Student: A methionine lies among tyrosines and charged residues on the helical surface of our target, a head-tail joining protein. The binder is an antibody Fv, numbered sequentially along each chain.

Target: MTTQKPNNTNDRLTQRELIDKAFTYLNAFKRHRALAHIKRNERDYEKANYHEMRAYQTFDSLELSLRAIQRGQRDLDGGDE

Starting design: VH: QVQLQESGPGLVAPSQSLSITCTVSGFSIIGKVLNWVRQPPGKGLEWLGMIAGDRVKSYNSALKSRLSISKDNSKSQVFLKMNSLHTDDTARYYCARLQLFSKHYWGQGTTLTVSS VL: DIVLTQSPASLSASVGETVTITCRASGNVGNELAWYQQKQGKSPQLLVYYASNLADGVPSRFSGSGSGTQYSLKINSLQPDDFGSYYCQHYGSMHYTFGGGTKLEIK

Folding the sequences together gives this model.
């Protein structure tokens, strides 16, 4: 399966690229959340807090990717990309 | 439309305490990372701290003894408190959502002047 | 905490020139480094994240590069709208840090 990428790196990402980014963020979120739980059970609060922060960061990025996908669907319905 | 809006006292005397409120609209602050950053006049940006979720907080190491960050999810507000103010704390204070993977949001900032 | 040292502290250049701003970290930041632009009287704007990825809406004449402790922001074909201050920022720990800034003035 091939994803068509814009010619200019500052262009909006394609739907496929946004979906790929969303899955990347989701997997990172799950990994960091699991590690935060493990480290908190081990009472390693410094590492637990680090992974909890990274989980929040990746979840924020996931949410933005999903909103961009949603916006892109409305744009396609309007006759452009 | 996302908006972060800071409000604070404007002018405070040395040794007093600062309290600044960031009011957020356009997204829920529940489970988000919110940051405080300041900029003295003509100077660079200085990160002050962040709150993530309800319990994870981190502060600038040089300032942490004077800083406290909290939030009220129901009011969509994030609070910065700073004790024992010096004239060097004169700056514009920003709240910001810094998602350094793709996009960020900054308020316009509020100016604090610390002067007798 | 990571200390970021930017150079130069200030820089003058003409429209159409290419400039490079550097950011040296006191330790390996694992490409968790961002670049911001701040125009006079405005809030900072994200330019680059993960050392080399352009943020949404940033012109392709901006590019970031580097690894480990050495990072650069390059601006090709400098435009009048590019003057202002530029900051690197490390975000790979519980303590974010900003570089001291580079003021870019257009001749």
């Amino acid at each position: 399966m091939t994803t068509q990428k814009p010619n200019n790196t500052n262009d909006r990402l394609t739907q496929r690229e946004l979906i790929d980014k969303a899955f990347t963020y989701l997997n990172a979120f799950k990994r960091h959340r699991a590690l935060a739980h493990i480290k908190r059970n081990e009472r390693d609060y410094e590492k637990a807090n680090y992974h909890e922060m990274r989980a929040y960061q990746t979840f924020d990025s996931l949410e933005l990717s999903l909103r961009a996908i949603q916006r892109g669907q409305r744009d396609l319905d309007g006759g452009d990309e | 439309q996302v908006q972060l809006q800071e409000s604070g006292p404007g002018l405070v005397a040395p040794s007093q305490s600062l309290s600044i409120t960031c009011t957020v609209s356009g997204f829920s602050i529940i489970g988000k990372v919110l940051n405080w950053v300041r900029q003295p006049p003509g100077k660079g940006l200085e990160w002050l701290g962040m709150i993530a979720g309800d319990r994870v907080k981190s502060y600038n190491s040089a300032l942490k003894s004077r800083l406290s960050i909290s939030k009220d999810n129901s009011k969509s507000q994030v609070f910065l408190k700073m004790n024992s103010l010096h004239t060097d704390d004169t700056a514009r204070y920003y709240c910001a959502r810094l998602q350094l993977f793709s996009k960020h949001y900054w308020g316009q900032g509020t100016t604090l002047t610390v002067s007798s | 905490d990571i200390v970021l040292t930017q150079s130069p502290a200030s820089l003058s250049a003409s429209v159409g020139e290419t400039v490079t701003i550097t950011c040296r970290a006191s330790g390996n930041v694992g490409n968790e480094l961002a670049w911001y632009q701040q125009k006079q009287g405005k809030s900072p704007q994200l330019l680059v994240y993960y050392a080399s990825n352009l943020a949404d809406g940033v012109p392709s004449r901006f590019s970031g590069s580097g690894s480990g402790t050495q990072y650069s922001l390059k601006i090709n074909s400098l435009q009048p709208d590019d003057f202002g201050s530029y900051y690197c920022q490390h975000y790979g720990s519980m303590h974010y840090t900003f570089g001291g800034g580079t003021k870019l003035e257009i001749k």

How does the antibody meet that methionine?

Tutor: Target Met53 touches heavy-chain Met50, heavy-chain Ala52 and light-chain Met94. The structures and outcomes we discuss are plausible predictions from a structural model, none verified by measurement.

Student: The first trial is heavy-chain S58M, at a CDR-H2 serine with no stable target contact. What does it do to the interaction?

Tutor: It tightens the predicted interaction and becomes the parent sequence, the best so far and the basis for further substitutions. The methionine rests against target Asn49, Tyr50 and Met53, probably covering surface that serine cannot reach. As the pose shifts, the heavy-chain Lys57 backbone gains a hydrogen bond to target Asn49, while heavy-chain Arg55 loses its salt bridge to target Glu52 but leaves the like-charged target Arg40.

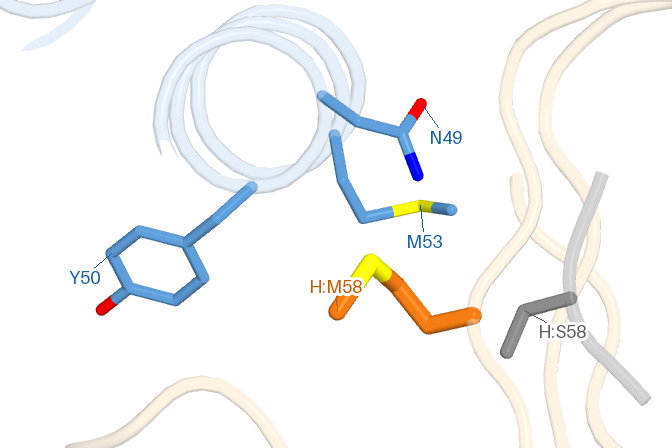
Heavy-chain S58M beside target Asn49, Tyr50 and Met53, with the old side chain gray, the new one orange and target residues blue. Dashes in these pictures mark polar contacts in a single prediction; the text goes by what most predictions agree on, which may be fewer bonds.

Student: Heavy-chain Q99E and L100Y alter CDR-H3, where the glutamine hydrogen-bonds to target Asp60 and the leucine touches target Gln57. How does affinity change?

Tutor: Predicted affinity falls sharply. The tyrosine hydrogen-bonds to target Arg54, but the glutamate puts negative charge beside Asp60. Repulsion is a likely cause, though neither substitution is tested alone.

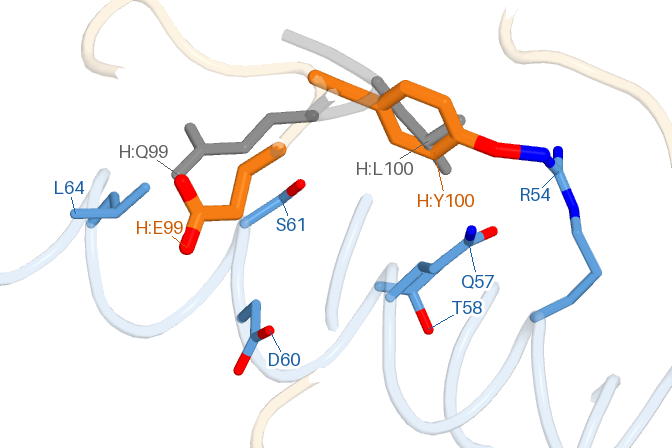
Heavy-chain Q99E and L100Y with target Arg54, Gln57, Thr58, Asp60, Ser61 and Leu64.

Student: Is heavy-chain K32H with light-chain D56E favourable? The lysine lies against target Asp60 and forms a salt bridge with target Glu63; the light-chain aspartate has no lasting contact.

Tutor: No, it is predicted to be strongly unfavourable. The pose moves, histidine only grazes both acids, and the new glutamate hardly reaches target Arg71. Histidine is shorter and mostly uncharged, so the lost salt bridge is the leading suspect.

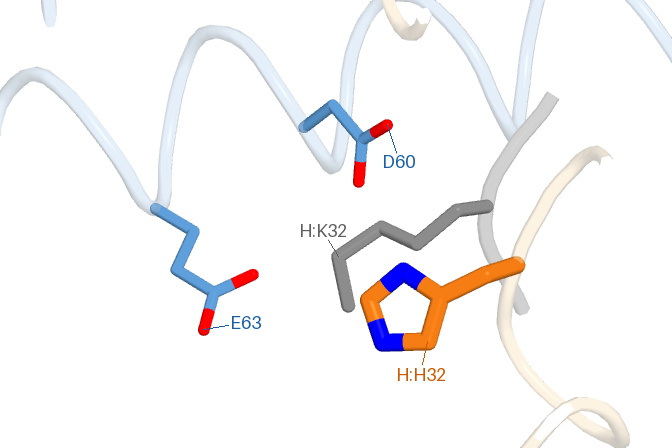
Heavy-chain K32H with target Asp60 and Glu63.

Student: Heavy-chain M58L replaces the methionine touching target Asn49, Tyr50 and Met53. Is binding better or worse than in the parent sequence?

Tutor: Neither; modelled binding is about equal, and methionine stays. Leucine still meets Tyr50 and Met53, suggesting that either hydrophobic side chain can cover this patch.

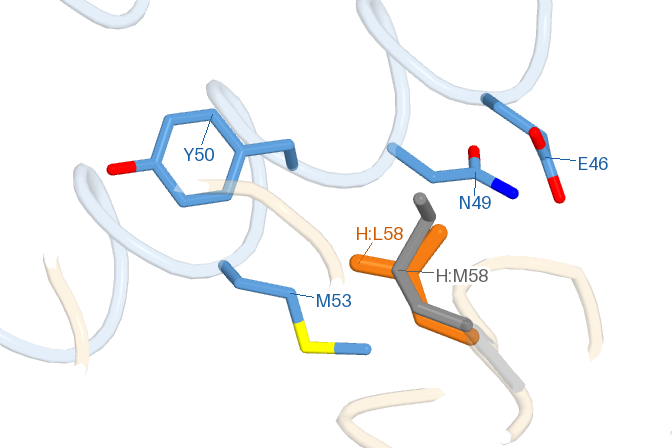
Heavy-chain M58L with target Glu46, Asn49, Tyr50 and Met53.

Student: In which direction do heavy-chain G53D and light-chain S93G push binding? The old glycine has no regular partner, and the serine just brushes target Tyr50.

Tutor: Upward, in the prediction, and both join the parent sequence. The aspartate lies against target Tyr56 and hydrogen-bonds to it, while the new glycine skims target Tyr50 and Arg54. A small polar side chain near Tyr56 may help, but the pair shares the credit.

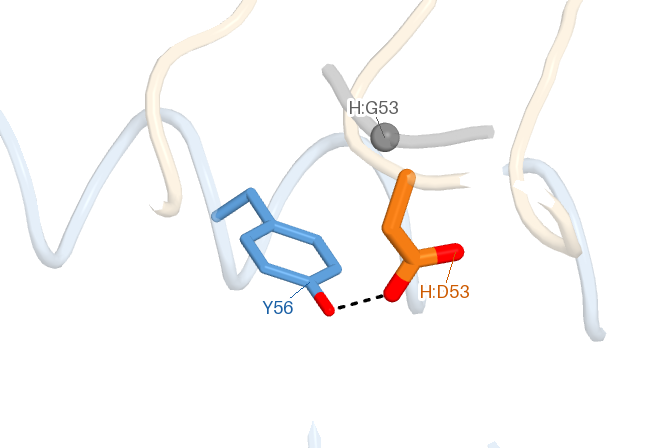
Heavy-chain G53D with target Tyr56.

Student: Light-chain V29I changes a CDR-L1 valine without a stable target contact. Does binding move either way for this variant?

Tutor: No change is predicted, so valine stays. Isoleucine does not engage the target either, and its extra carbon apparently adds little.

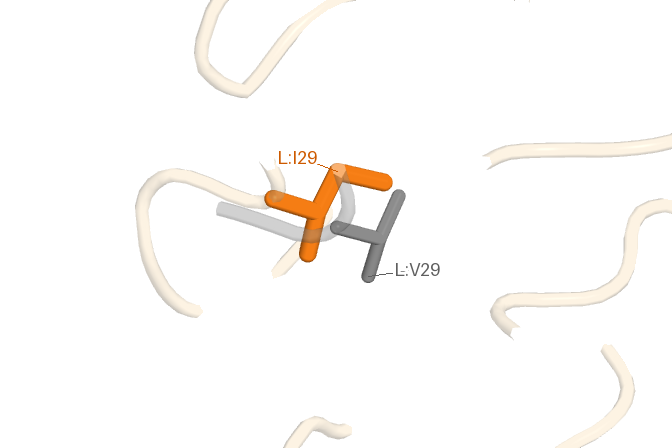
Light-chain V29I, with no target residue close enough to draw.

Student: What do heavy-chain S102M and light-chain G93T do to the interaction? The serine grazes target Leu64, and the glycine target Tyr50 and Arg54.

Tutor: Nothing notable; the modelled interaction holds, and neither is kept. Methionine reaches target Leu13, while threonine only brushes Tyr50. An added hydrophobic contact does not guarantee a gain.

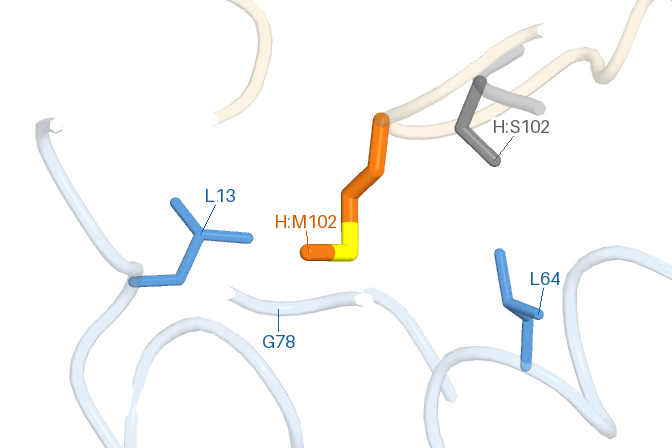
Heavy-chain S102M with target Leu13, Leu64 and Gly78.

Student: Heavy-chain G31M replaces a glycine at the edge of target Tyr56, and light-chain Y49Q a framework tyrosine with no settled contact. Describe the change in affinity.

Tutor: Predicted affinity holds steady, and the parent sequence stands. Methionine settles against Tyr56, while glutamine finds no partner. That ring already has binder neighbours, so another may offer little.

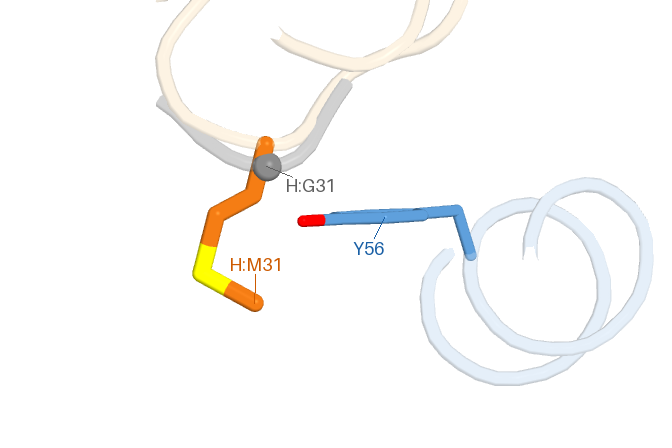
Heavy-chain G31M with target Tyr56.

Student: Are heavy-chain V33I and R97N favourable? The valine touches target Met53 and Gln57, and the arginine forms a salt bridge with target Asp60.

Tutor: No, the prediction is very unfavourable. Isoleucine keeps both contacts and adds target Tyr56, but the short, neutral asparagine loses Asp60. The pose shifts and heavy-chain Lys32 pairs with that acid instead. Losing the arginine probably does the damage, although the bulkier isoleucine could contribute.

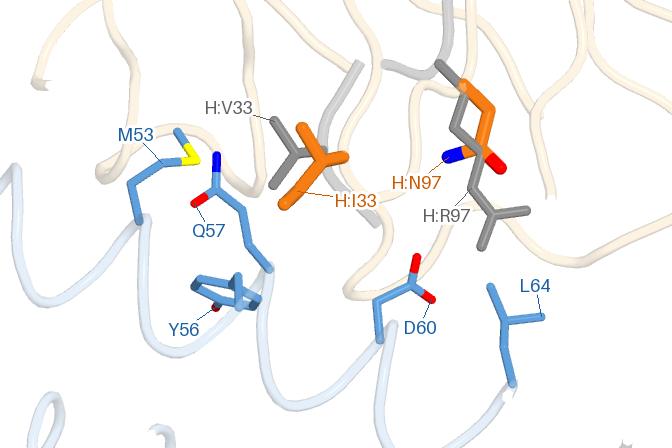
Heavy-chain V33I and R97N with target Met53, Tyr56, Gln57, Asp60 and Leu64.

Student: Heavy-chain D53S removes the aspartate that hydrogen-bonds to target Tyr56. Does that leave binding better or worse?

Tutor: Neither; computed binding is much the same, and aspartate stays. Serine scarcely reaches Tyr56, but heavy-chain Val33 regains contact with it. The hydrogen bond therefore seems dispensable, perhaps because nearby packing compensates.

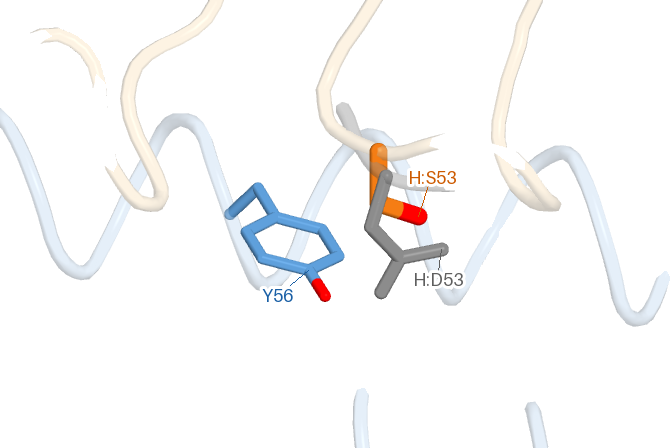
Heavy-chain D53S with target Tyr56.

Student: Light-chain Y91S replaces a CDR-L3 tyrosine that has a backbone hydrogen bond to target Arg54. Which way does it push binding?

Tutor: Nowhere; predicted binding stays put, as does the parent sequence. Serine makes only glancing contact with Arg54, so neither the ring nor that bond appears essential.

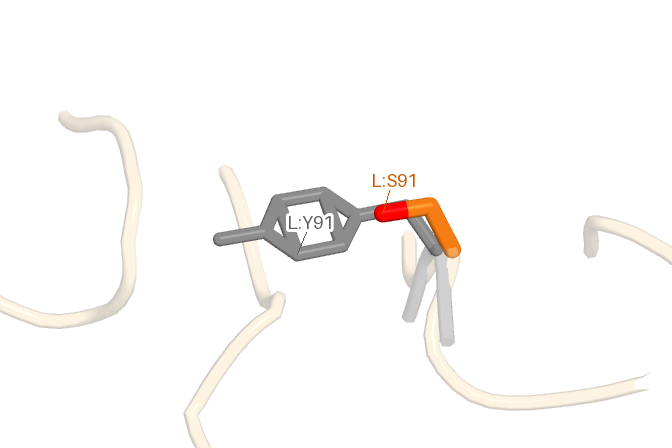
Light-chain Y91S, with no target residue near enough to show.

Student: Heavy-chain D53G and M58S restore two starting residues. The aspartate currently bonds to target Tyr56, and the methionine touches target Tyr50 and Met53. What is the direction of any change?

Tutor: Downward: predicted binding deteriorates greatly. Glycine hardly meets Tyr56, serine leaves its patch uncovered, and the shifted pose loses the backbone bond from heavy-chain Lys57 to target Asn49. Since S58M helps alone in the model, losing methionine probably explains at least part of this.

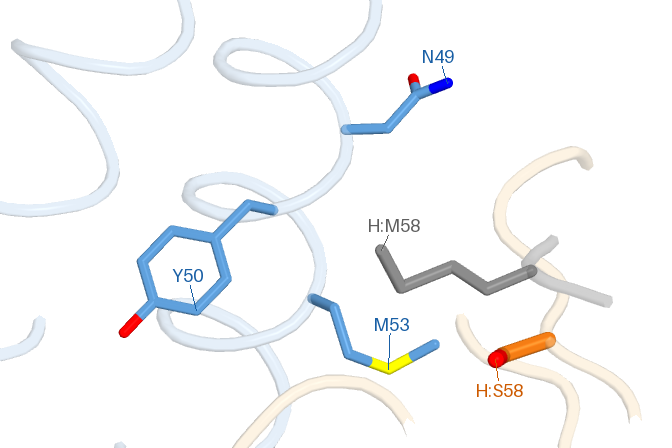
Heavy-chain M58S with target Asn49, Tyr50 and Met53.

Student: Heavy-chain I51L swaps an isoleucine that just skims target Met53. What happens to the interaction?

Tutor: The predicted interaction holds, and isoleucine is retained. Although the pose moves, leucine stays equally marginal to Met53, which may be why the different branching matters little.

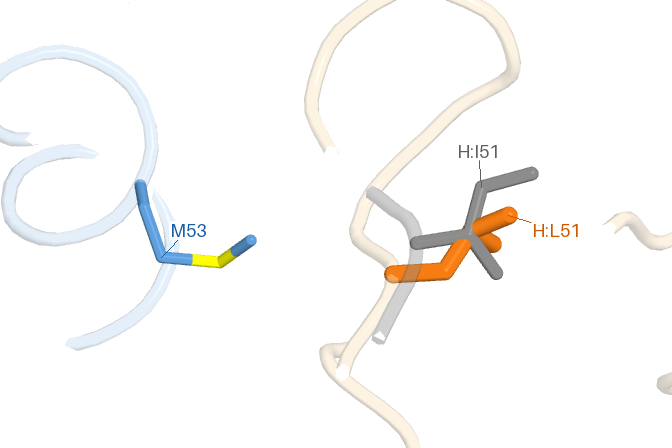
Heavy-chain I51L with target Met53.

Student: How does affinity respond to heavy-chain D53W with light-chain Y91R? The aspartate hydrogen-bonds to target Tyr56, and the light-chain tyrosine has its backbone bond to target Arg54.

Tutor: Predicted affinity falls steeply. No reliable pose emerges, so contacts cannot explain it. Tryptophan might crowd Tyr56, or arginine might repel Arg54, but both ideas are conjecture.

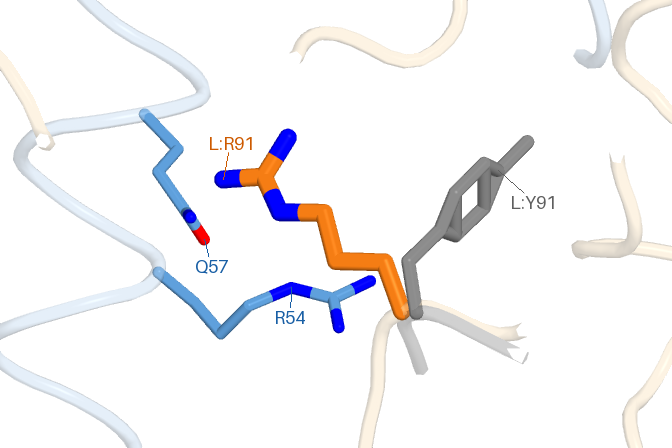
Light-chain Y91R laid onto the earlier design's pose, with target Arg54 and Gln57.

Student: Is light-chain Y91T favourable, replacing that same tyrosine with its backbone bond to target Arg54?

Tutor: It is neutral in the prediction and is not adopted. Threonine preserves the bond. Together with the serine result, this suggests that small, uncharged side chains are tolerated here.

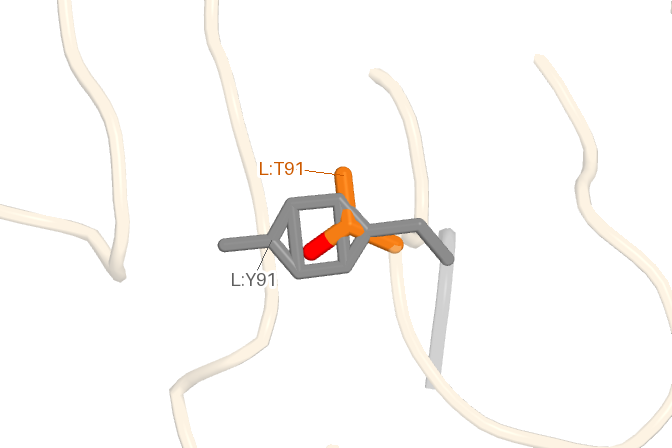
Light-chain Y91T, with no target residue within drawing distance.

Student: Light-chain E32D shortens the glutamate salt-bridged to target Arg54, while light-chain Y49H changes the framework tyrosine that lacks a steady partner. Better or worse?

Tutor: Neither; expected binding is about equal, so the parent sequence is unchanged. Neither new residue holds a target contact. The salt bridge disappears at little apparent cost, perhaps because water readily solvates the separated charges.

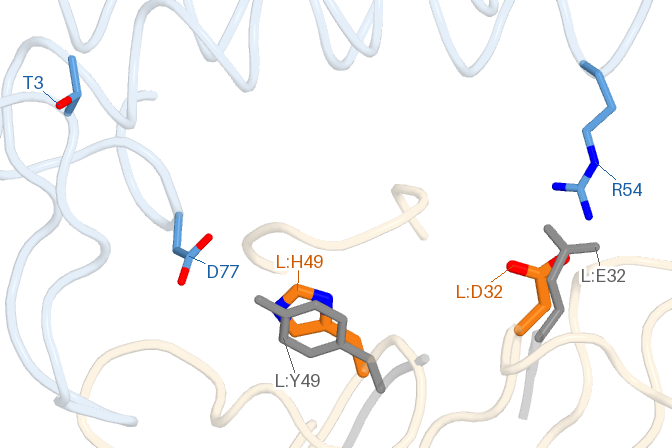
Light-chain E32D and Y49H with target Thr3, Arg54 and Asp77.

Student: Heavy-chain K103L comes with light-chain V29I, and neither old residue consistently touches the target. Where do they push binding?

Tutor: Upward, by prediction, and both enter the parent sequence. Neither new residue engages the target, but the pose shifts. Heavy-chain Lys32 gains a salt bridge to target Asp60, heavy-chain Leu98 meets target Gln57, and heavy-chain Leu100 moves from Gln57 to target Leu64. Since V29I alone is neutral, K103L probably drives the gain by repositioning CDR-H3, though the two might cooperate.

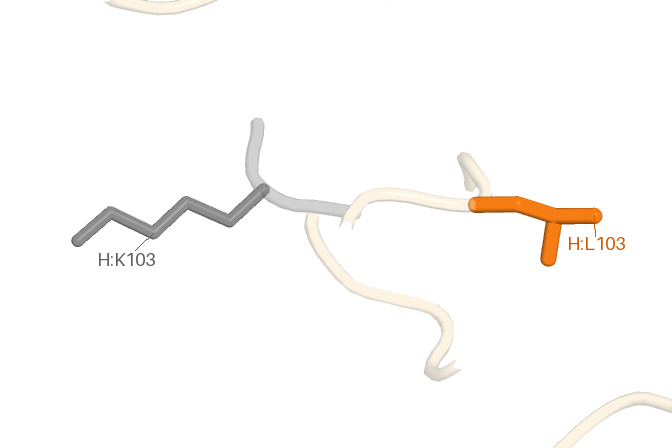
Heavy-chain K103L, with the old binder laid onto the new pose and no target residue close enough to draw.

Student: Heavy-chain I30T and light-chain N53D also replace residues with no stable target contact. Does this variant move binding in either direction?

Tutor: No directional change is predicted, and neither is kept. Both new residues remain without a steady partner, which probably accounts for it.

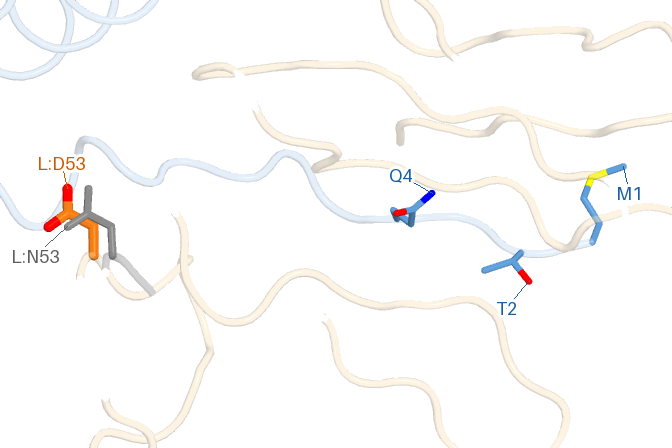
Light-chain N53D with target Met1, Thr2 and Gln4.

Student: Which design is best overall?

Tutor: The one carrying heavy-chain G53D, S58M and K103L with light-chain V29I and S93G. It is predicted to bind far better than the start, with a confidently modelled interface.

Final design: VH: QVQLQESGPGLVAPSQSLSITCTVSGFSIIGKVLNWVRQPPGKGLEWLGMIADDRVKMYNSALKSRLSISKDNSKSQVFLKMNSLHTDDTARYYCARLQLFSLHYWGQGTTLTVSS VL: DIVLTQSPASLSASVGETVTITCRASGNIGNELAWYQQKQGKSPQLLVYYASNLADGVPSRFSGSGSGTQYSLKINSLQPDDFGSYYCQHYGGMHYTFGGGTKLEIK

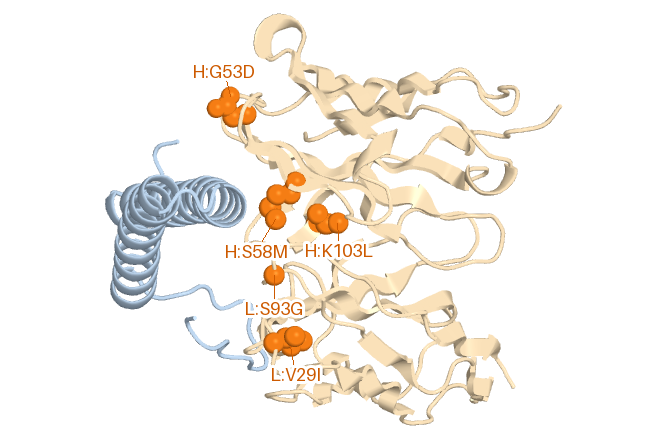
The whole final complex, with the target pale blue, the binder pale orange and side chains that differ from the start as orange spheres.

Student: So what does this target want from a binder?

Tutor: The predictions favour hydrophobic cover around target Met53, supplied by heavy-chain Val33, Met50, Ala52, Val56 and Met58. At heavy-chain position 58, methionine beats serine, and leucine does about as well as methionine. They also favour long, positive side chains facing target Asp60 and Glu63: heavy-chain Lys32 pairs with both, and heavy-chain Arg97 with Asp60.

Beside target Tyr56, a small polar residue suits heavy-chain position 53, either aspartate or serine. Heavy-chain Leu98, Leu100 and Phe101 lay nonpolar side chains along the target from Arg54 to Leu64, apparently helped indirectly by heavy-chain Leu103. Light-chain Met94 covers target Tyr50, and light-chain Tyr96 hydrogen-bonds to target Gln57, while the light-chain bonds to target Arg54 seem individually expendable.

The predictions argue against removing either positive charge, placing an acid beside target Asp60, or stripping heavy-chain positions 53 and 58 back to glycine and serine. They also disfavour combining heavy-chain Trp53 with light-chain Arg91. Each of those large losses comes from paired substitutions, so blame on any single one remains an inference.